The target is a bacterial HTH arsR-type domain-containing protein.

Target sequence: MRDSEAMASAATVSPSIDRQKAALIGRALADPKRLCVLECLSAGERSVRELSAEAGCQVPNMSQHLAVLRHAGLVTTRRDGSTVYYRLADARVLEACSLLTSLAR

Starting nanobody, numbered sequentially along its chain: EVQLVESGGGLVKPGGSLRLSCAASGFTFSISYMFWFRQAPGKEREFVSAISFAGRTRYADSVKGRFTISRDNAKNSLYLQMNSLRAEDTAVYYCVTSAVRDRRLERYWGQGTLVTVSS

The predicted pose of the binder on its target:
């Protein structure tokens, strides 16, 4: 308490890392098709039909891939009539995809 | 604050070329999705071109083969090379980005640069 180093150490307050959640996110990112979907969503929200039609992203079973991404918290939805639009849940998803792309070069 | 400043517009004869530039600041350019849009007098804004953080490009059918989008992440700059210009390309051209606000992607627009293609 009288020592900022001691408070930083006692701040065993380093943010708790949820390794189970991080692993879930990692598994969701471990597919070239899902990475392509996330890149497409970086431009803005898309319906399933729009994602399936986007050049460079031929993704069979698109709805199943979107479910995996949603379960991991990487995308969210909004409904407009009978159409569901997907979007990135957090800007850090973009950062993660960019870093993975950089590592793969 | 997000800033997008376009330059390079001007008057050019049909068949000529221009190169537009956009200087970007106030966001992480290297991970951004970047766009060019245009608006002709009396018309709605229309998509021209886009480039992802991974370098994947898209073009409106009306400009494919004539326009080339590129980016320089070291200079935080976006470019549009416009060749074989036609009168129908006359418009105000806008640099556009998707950038973070409250953990959501929001679109931000520059003020535009005027391109006039005329004899």

However plausible they look, the structures and binding effects described here are computed, not measured.

Here is the call for S30L with F53S: predicted binding is far down. The binder's Phe53, in CDR2, starts out against the target's Glu39, Leu94, Cys97 and Ser98, while Ser30 in CDR1 has no lasting contact. The variant cannot be placed reliably on the target. Serine is too small to cover the helical surface that an aromatic ring does, so F53S is the likelier cause. The starting nanobody remains the working design.

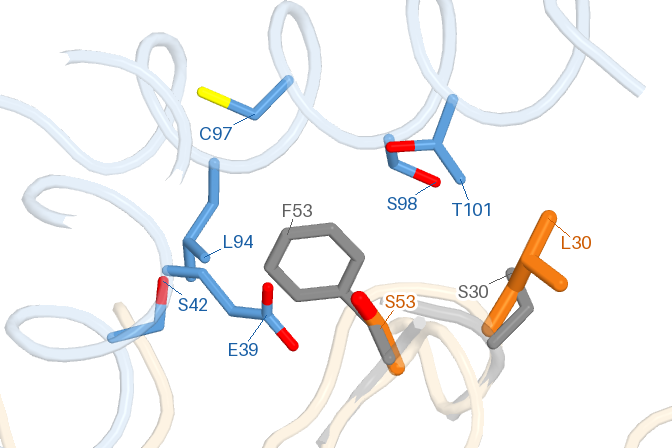
F53S and S30L, laid onto the earlier pose near target Glu39, Leu94, Cys97 and Ser98, with old side chains gray, new ones orange and target residues blue. These views use one predicted model apiece and draw its polar contacts as dashes; only those that persist from model to model count as bonds in the text.

In this binder, S98D with R104W is predicted to reduce binding sharply. Both sites lie in CDR3, where the binder's Ser98 grazes target Ser42 and Ala43 and its Arg104 has no regular partner. No dependable binding mode emerges. Burying an aspartate's charge beside those uncharged residues could be costly, though the bulky tryptophan might also disturb the loop.

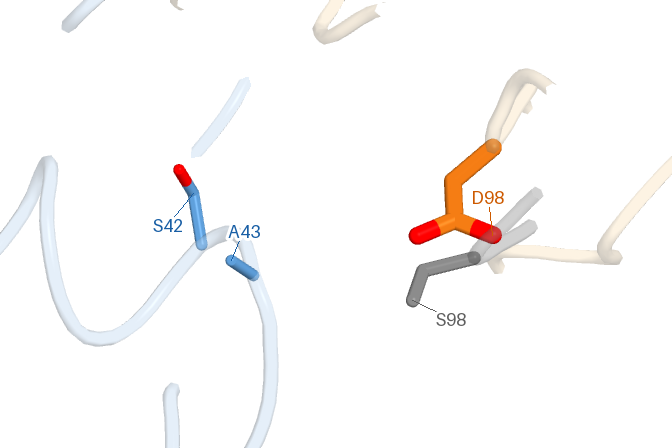
The binder's S98D edit beside target Ser42 and Ala43.

The modeled complex suggests that S98T with R104K, versus the working design, tightens binding to the target. Where serine made only glancing contact, the binder's Thr98 rests on target Ala43 and hydrogen-bonds to its backbone. Threonine keeps the hydroxyl and adds a methyl group, which may both fill space and orient that bond. Lys104 merely brushes target Ala91, so threonine looks the larger contributor, although the edits are not separated.

Elsewhere, the binder's Ile31 gains contact with target Leu94, its Arg56 trades a hydrogen bond to the backbone of target Ala55 for packing against target Gly56, and its Leu105 leaves target Ser42. Both edits enter the working design.

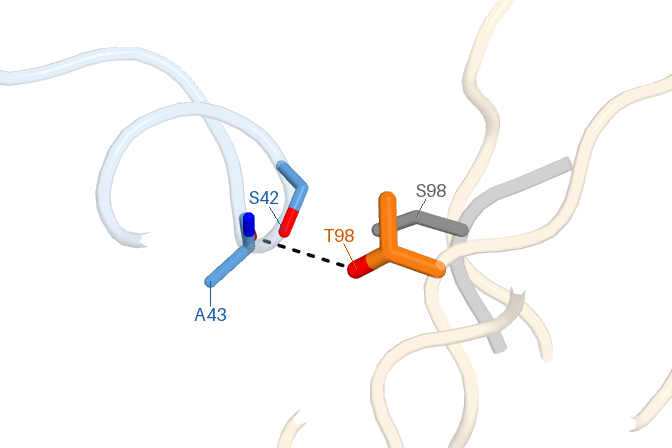
The binder's S98T edit beside target Ser42 and Ala43.

For I31W with F53Q, the call is that predicted binding falls steeply. The binder's Ile31 and Phe53 both lean on target Leu94 and Ser98, and the variant has no trustworthy pose. Tryptophan may crowd this shared patch, while glutamine offers it a polar amide in place of a hydrophobic ring. Either could be responsible.

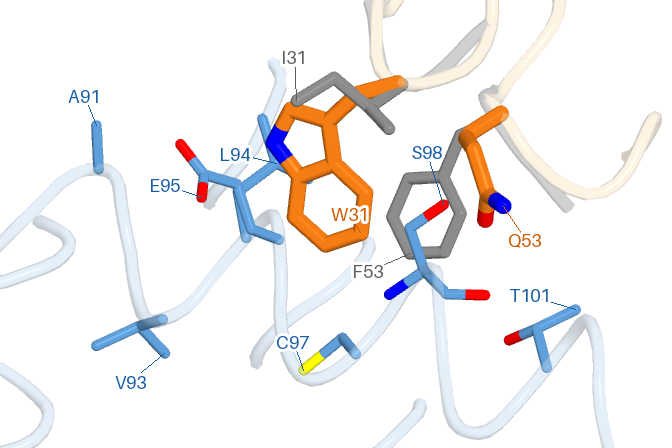
I31W and F53Q, laid onto the earlier pose near target Leu94, Glu95, Cys97 and Ser98.

In this binder, I31P with S52T greatly reduces computed binding. Beforehand, Ile31 sits against target Leu94 and Ser98, and Ser52 in CDR2 hydrogen-bonds to target Glu39. Afterward, the placement is too uncertain to read. Threonine can make the same bond, but its methyl group may not fit here, and proline alters both side chain and backbone. This pair alone cannot tell us which matters.

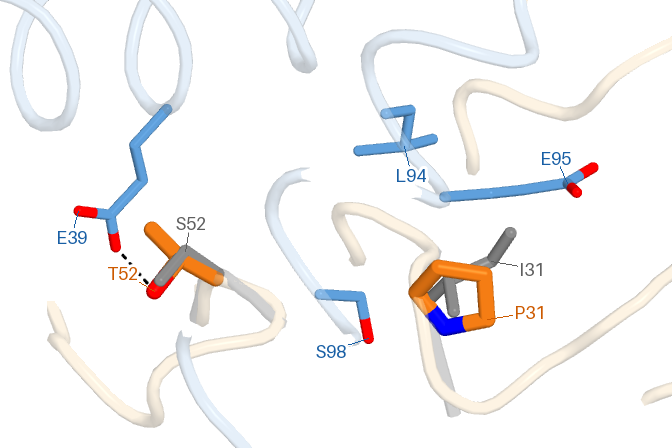
I31P and S52T with target Glu39, Leu94, Glu95 and Ser98.

Modeling suggests that F53E with A54S, versus the working design, loosens binding severely. The binder's Phe53 lies against target Glu39, so a glutamate there would remove the ring and bring like charges together. That plausibly explains why no convincing complex forms. The binder's Ala54 only skims target Glu39, Thr101 and Arg105, and serine seems a milder change.

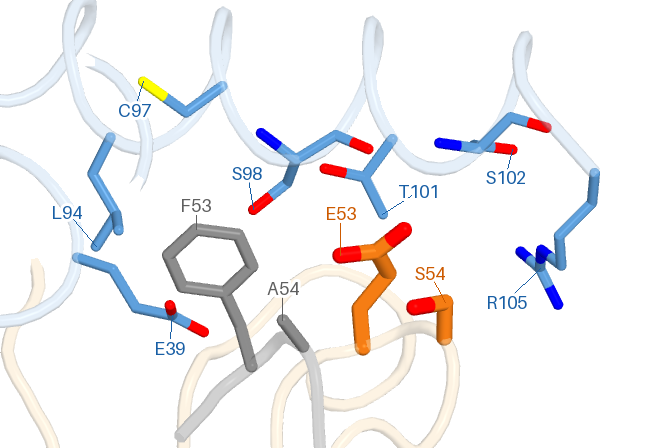
F53E and A54S near target Glu39, Cys97, Thr101 and Arg105.

Here is the call for F53P with L105I: expected binding is down by a wide margin. Proline cannot reach across the target helices as Phe53 does, and it may bend CDR2. In CDR3, Leu105 touches target Leu88, and isoleucine keeps its hydrophobic character with different branching. With no reliable pose to inspect, suspicion falls mainly on the lost ring.

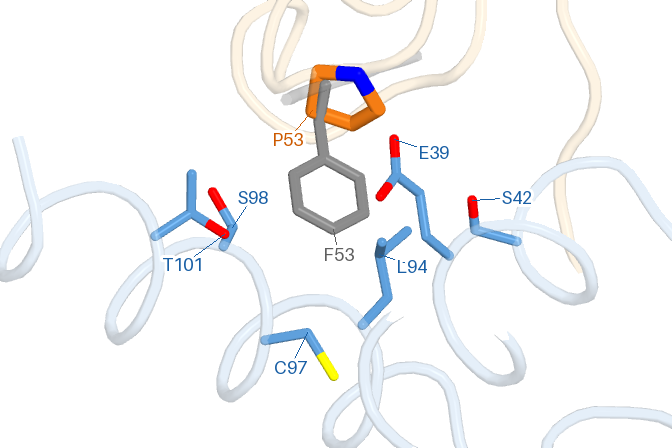
F53P, laid onto the earlier pose near target Glu39, Ser42, Leu94 and Cys97.

In this binder, R56Y with R107F is predicted to weaken binding drastically. Arg56 in CDR2 forms salt bridges with target Glu39 and Glu54, and Arg107 in CDR3 hydrogen-bonds to the backbone of target Ala43. Tyrosine has no positive charge for the acidic patch, and phenylalanine's side chain cannot donate that bond. Either loss may be why the variant finds no clear position.

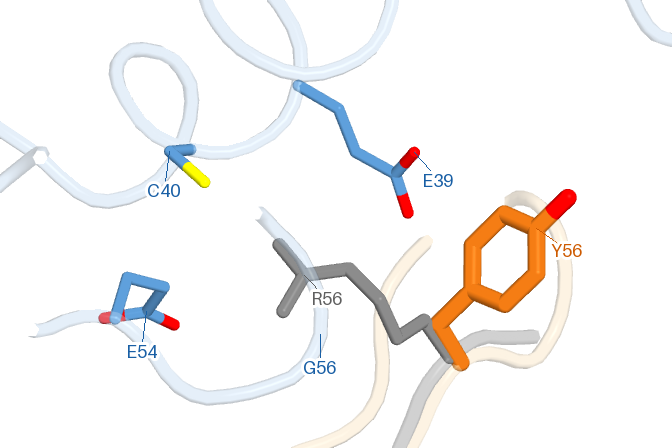
R56Y, laid onto the earlier pose near target Glu39, Glu54 and Gly56.

The model indicates that R56Q with R103T leaves binding much looser than in the working design. Glutamine can hydrogen-bond but cannot replace Arg56's salt bridges. In CDR3, Arg103 makes a backbone-to-backbone hydrogen bond with target Ala91 and sits near the like-charged target Arg92. Threonine might ease that repulsion, but any relief appears insufficient, since the variant has no well-defined pose.

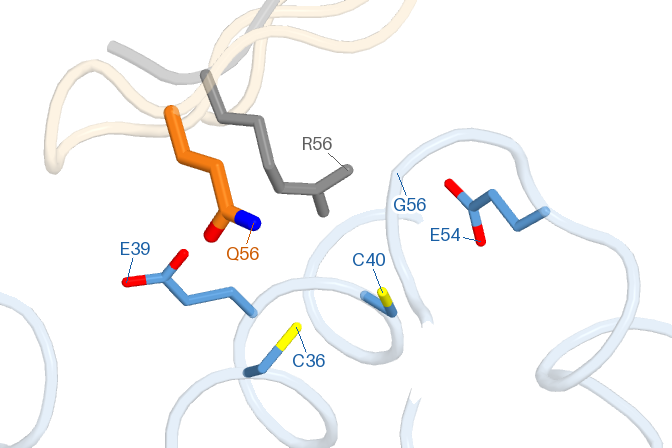
R56Q with target Glu39, Cys40, Glu54 and Gly56.

The call for Y33M with F53Q is that predicted binding drops heavily. Tyr33 in CDR1 covers target Ser42 and Ala43, next to the surface under the binder's Phe53. Swapping both flat rings for flexible side chains probably removes much of the shape that seats the nanobody, and its placement becomes uncertain. The separate cost of Y33M is unknown.

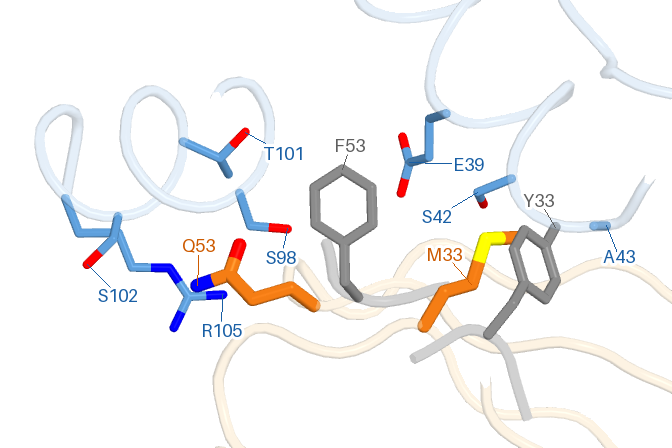
Y33M and F53Q near target Glu39, Ser42, Ala43 and Ser98.

In this binder, R56T with T98S reduces predicted binding. The complex still forms in the model, and the binder's Thr56 hydrogen-bonds to target Glu39, but the salt bridges to Glu39 and Glu54 and the packing on target Gly56 are gone. Back as serine, binder position 98 loses its bond to target Ala43 and only grazes the surface. The binder's Ile31 also leaves target Leu94, and its Leu105 shifts from target Leu88 to Ser42. Both edits give up contacts, so both probably contribute, and neither is kept.

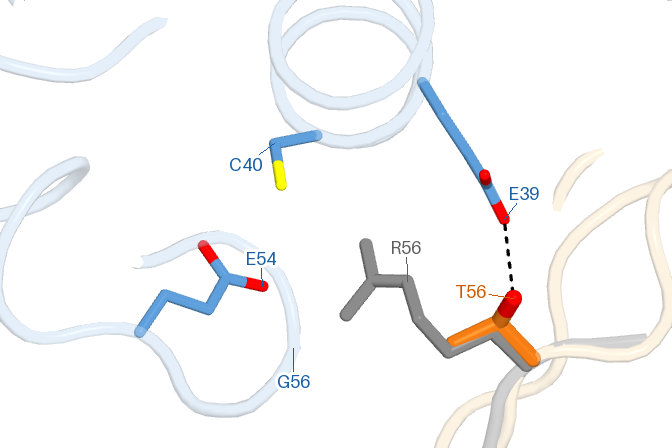
R56T with target Glu39, Cys40, Glu54 and Gly56.

Modeling suggests that S30T with S52T, versus the working design, loosens binding dramatically. Each edit adds just a methyl group, yet no credible pose remains. The binder's Ser30 scarcely reaches target Ser98, whereas its Ser52 nestles against target Glu39 and bonds to it. S52T has now fared badly with different partners, which suggests, without proving, that this site has little spare room.

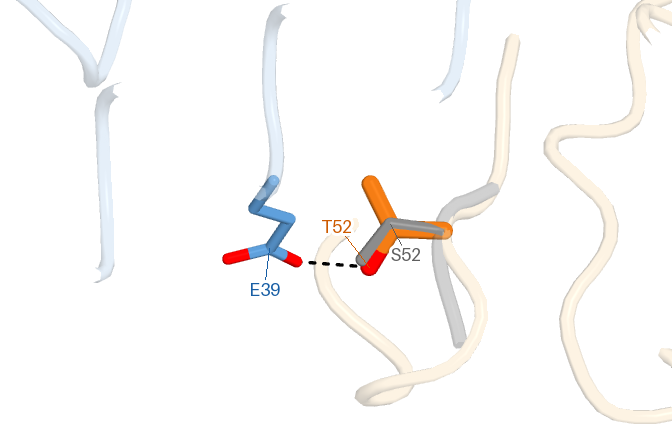
S52T beside target Glu39.

Here is the call for A54F with R56T: computed binding is sharply down. R56T removes the charge facing target Glu39 and Glu54, but it allowed a defined complex when paired with T98S, and this variant yields none. The phenylalanine may therefore add a problem of its own, perhaps by crowding the spot where alanine lightly meets target Glu39, Thr101 and Arg105.

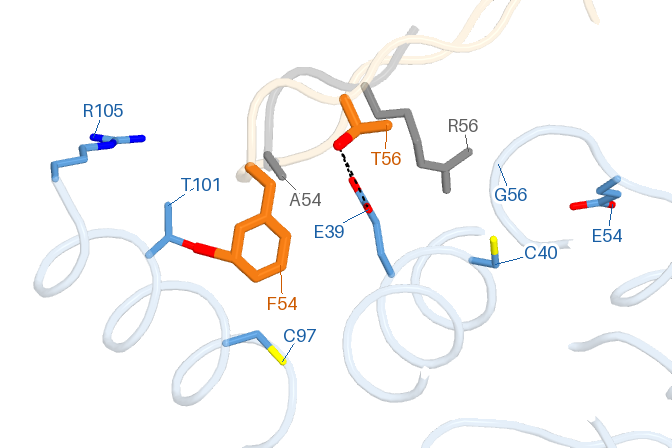
A54F and R56T near target Glu39, Glu54, Thr101 and Arg105.

In this binder, R56Q with R107F is expected to cut binding severely. The new side chains can supply neither the salt bridges to target Glu39 and Glu54 nor the bond from binder position 107 to target Ala43, and the model settles on no firm arrangement. Because R107F again accompanies the loss of Arg56, its own effect stays unresolved.

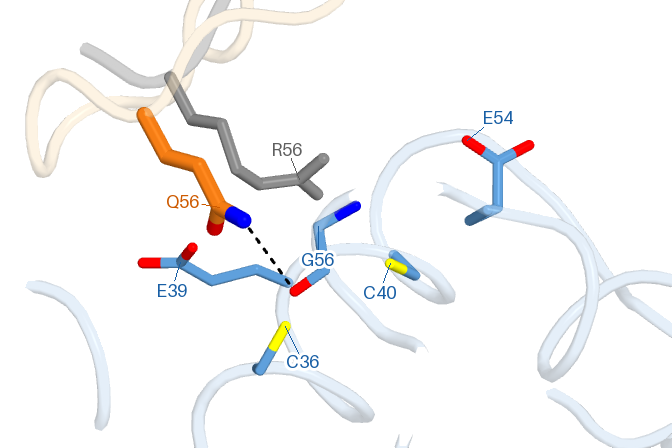
R56Q near target Cys36, Glu39, Glu54 and Gly56.

The model suggests that F35I with F53R binds far more loosely than the working design. Phe35 in CDR1 rests on target Ala43, which the smaller isoleucine may not reach. Arginine at binder position 53 might seem a match for target Glu39, but the ring it replaces also covers the nonpolar target Leu94 and Cys97. The lack of a dependable pose is consistent with that site needing packing more than charge.

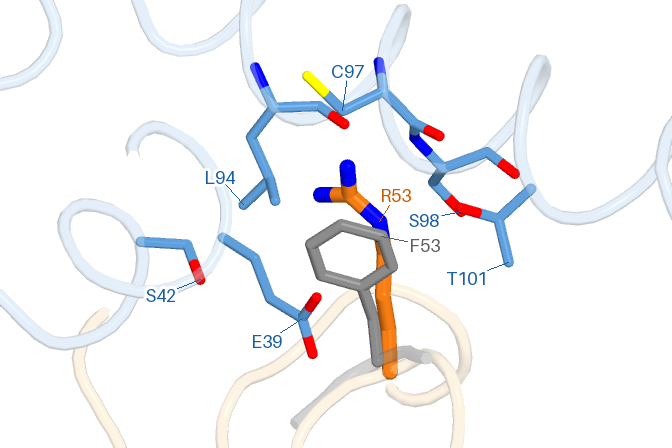
F53R, laid onto the earlier pose near target Glu39, Leu94, Cys97 and Ser98.

For Y33G with T98D, the call is a large fall in predicted binding. The binder's Tyr33 and Thr98 converge on target Ala43. Glycine would leave a gap there, and aspartate is normally charged and unable to donate a side-chain hydrogen bond. The variant cannot be positioned with confidence, so these explanations remain inferences.

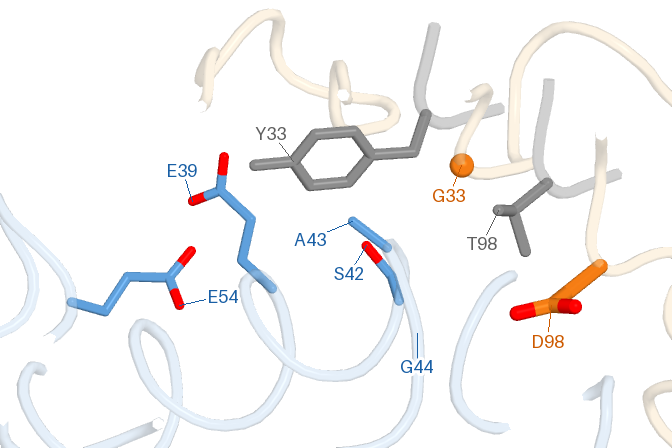
Y33G and T98D near target Ser42, Ala43 and Gly44.

In this binder, I31P with D102G is predicted to boost binding strongly. Where Ile31 met target Leu94 and Ser98, Pro31 lies against Leu94 and Glu95. In CDR3, Asp102 had no stable contact, and Gly102 just reaches target Ala91 and Arg92. The surrounding loop gains packing, with Val100 on target Leu94, Arg103 on target Asp90 and Leu105 on target Ser42, although the binder's Phe53 lets go of Leu94.

Proline may steady CDR1, while glycine may let CDR3 settle closer and removes a negative charge from the vicinity of target Asp90. Neither edit can take sole credit. Proline's fit here does strengthen the suspicion that S52T was the trouble in their earlier pairing. Both new edits join the working design.

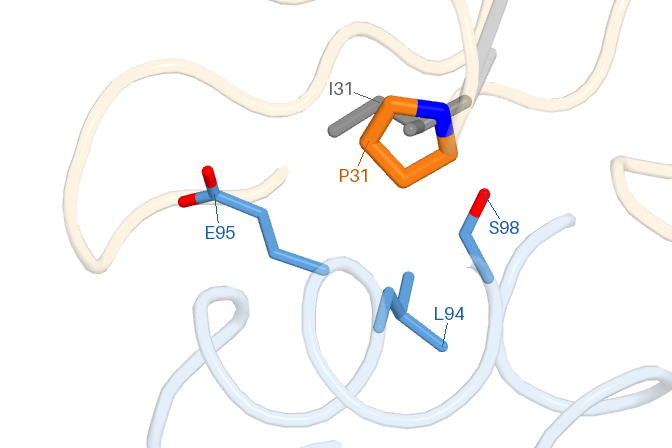
I31P with target Leu94, Glu95 and Ser98.

The best design overall carries I31P, S98T, D102G and R104K. It is predicted to bind far better than the starting nanobody, with moderate confidence in the modeled interface.

Final sequence: EVQLVESGGGLVKPGGSLRLSCAASGFTFSPSYMFWFRQAPGKEREFVSAISFAGRTRYADSVKGRFTISRDNAKNSLYLQMNSLRAEDTAVYYCVTTAVRGRKLERYWGQGTLVTVSS

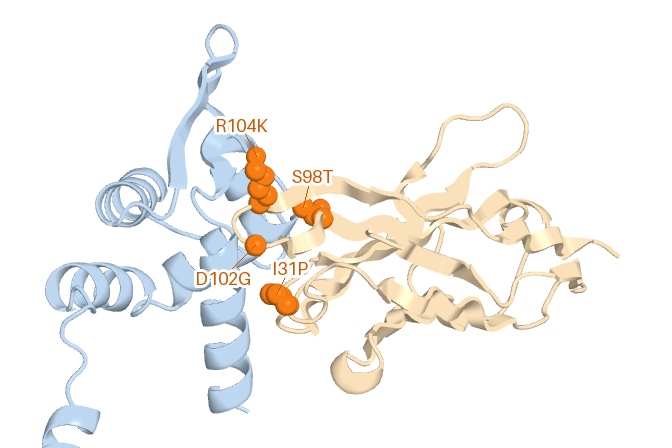
The whole final complex, with the target pale blue, the binder pale orange and the side chains changed by I31P, S98T, D102G and R104K as orange spheres.

Against this target, the predictions favor a CDR2 that combines an aromatic ring with positive charge. The binder's Phe53 spans target Glu39, Ser42, Cys97 and Ser98, and its small Ser52 offers a hydroxyl to Glu39. Its Arg56 pairs with target Glu39 and Glu54, supported at Glu54 by the binder's Arg58, which is never varied.

Around target Ser42 and Ala43, they favor close packing from the binder's aromatic Tyr33 and Phe35, with an uncharged Thr98 bonding to the target backbone. Along target Leu88 to Glu95, they favor nonpolar contacts from the binder's Pro31, Val100 and Leu105, with glycine at position 102 and an Arg103 that engages target Asp90 and the backbone of Ala91.

The predictions argue against replacing the binder's Phe53 with a polar, charged or proline residue, neutralizing Arg56, enlarging Ser52, adding a large side chain at 54, removing the rings at 33 and 35, or putting aspartate at 98. Since every edit is tested with a partner, the best-supported preferences are those that recur across different pairs, above all a ring at binder position 53 and a positive charge at 56.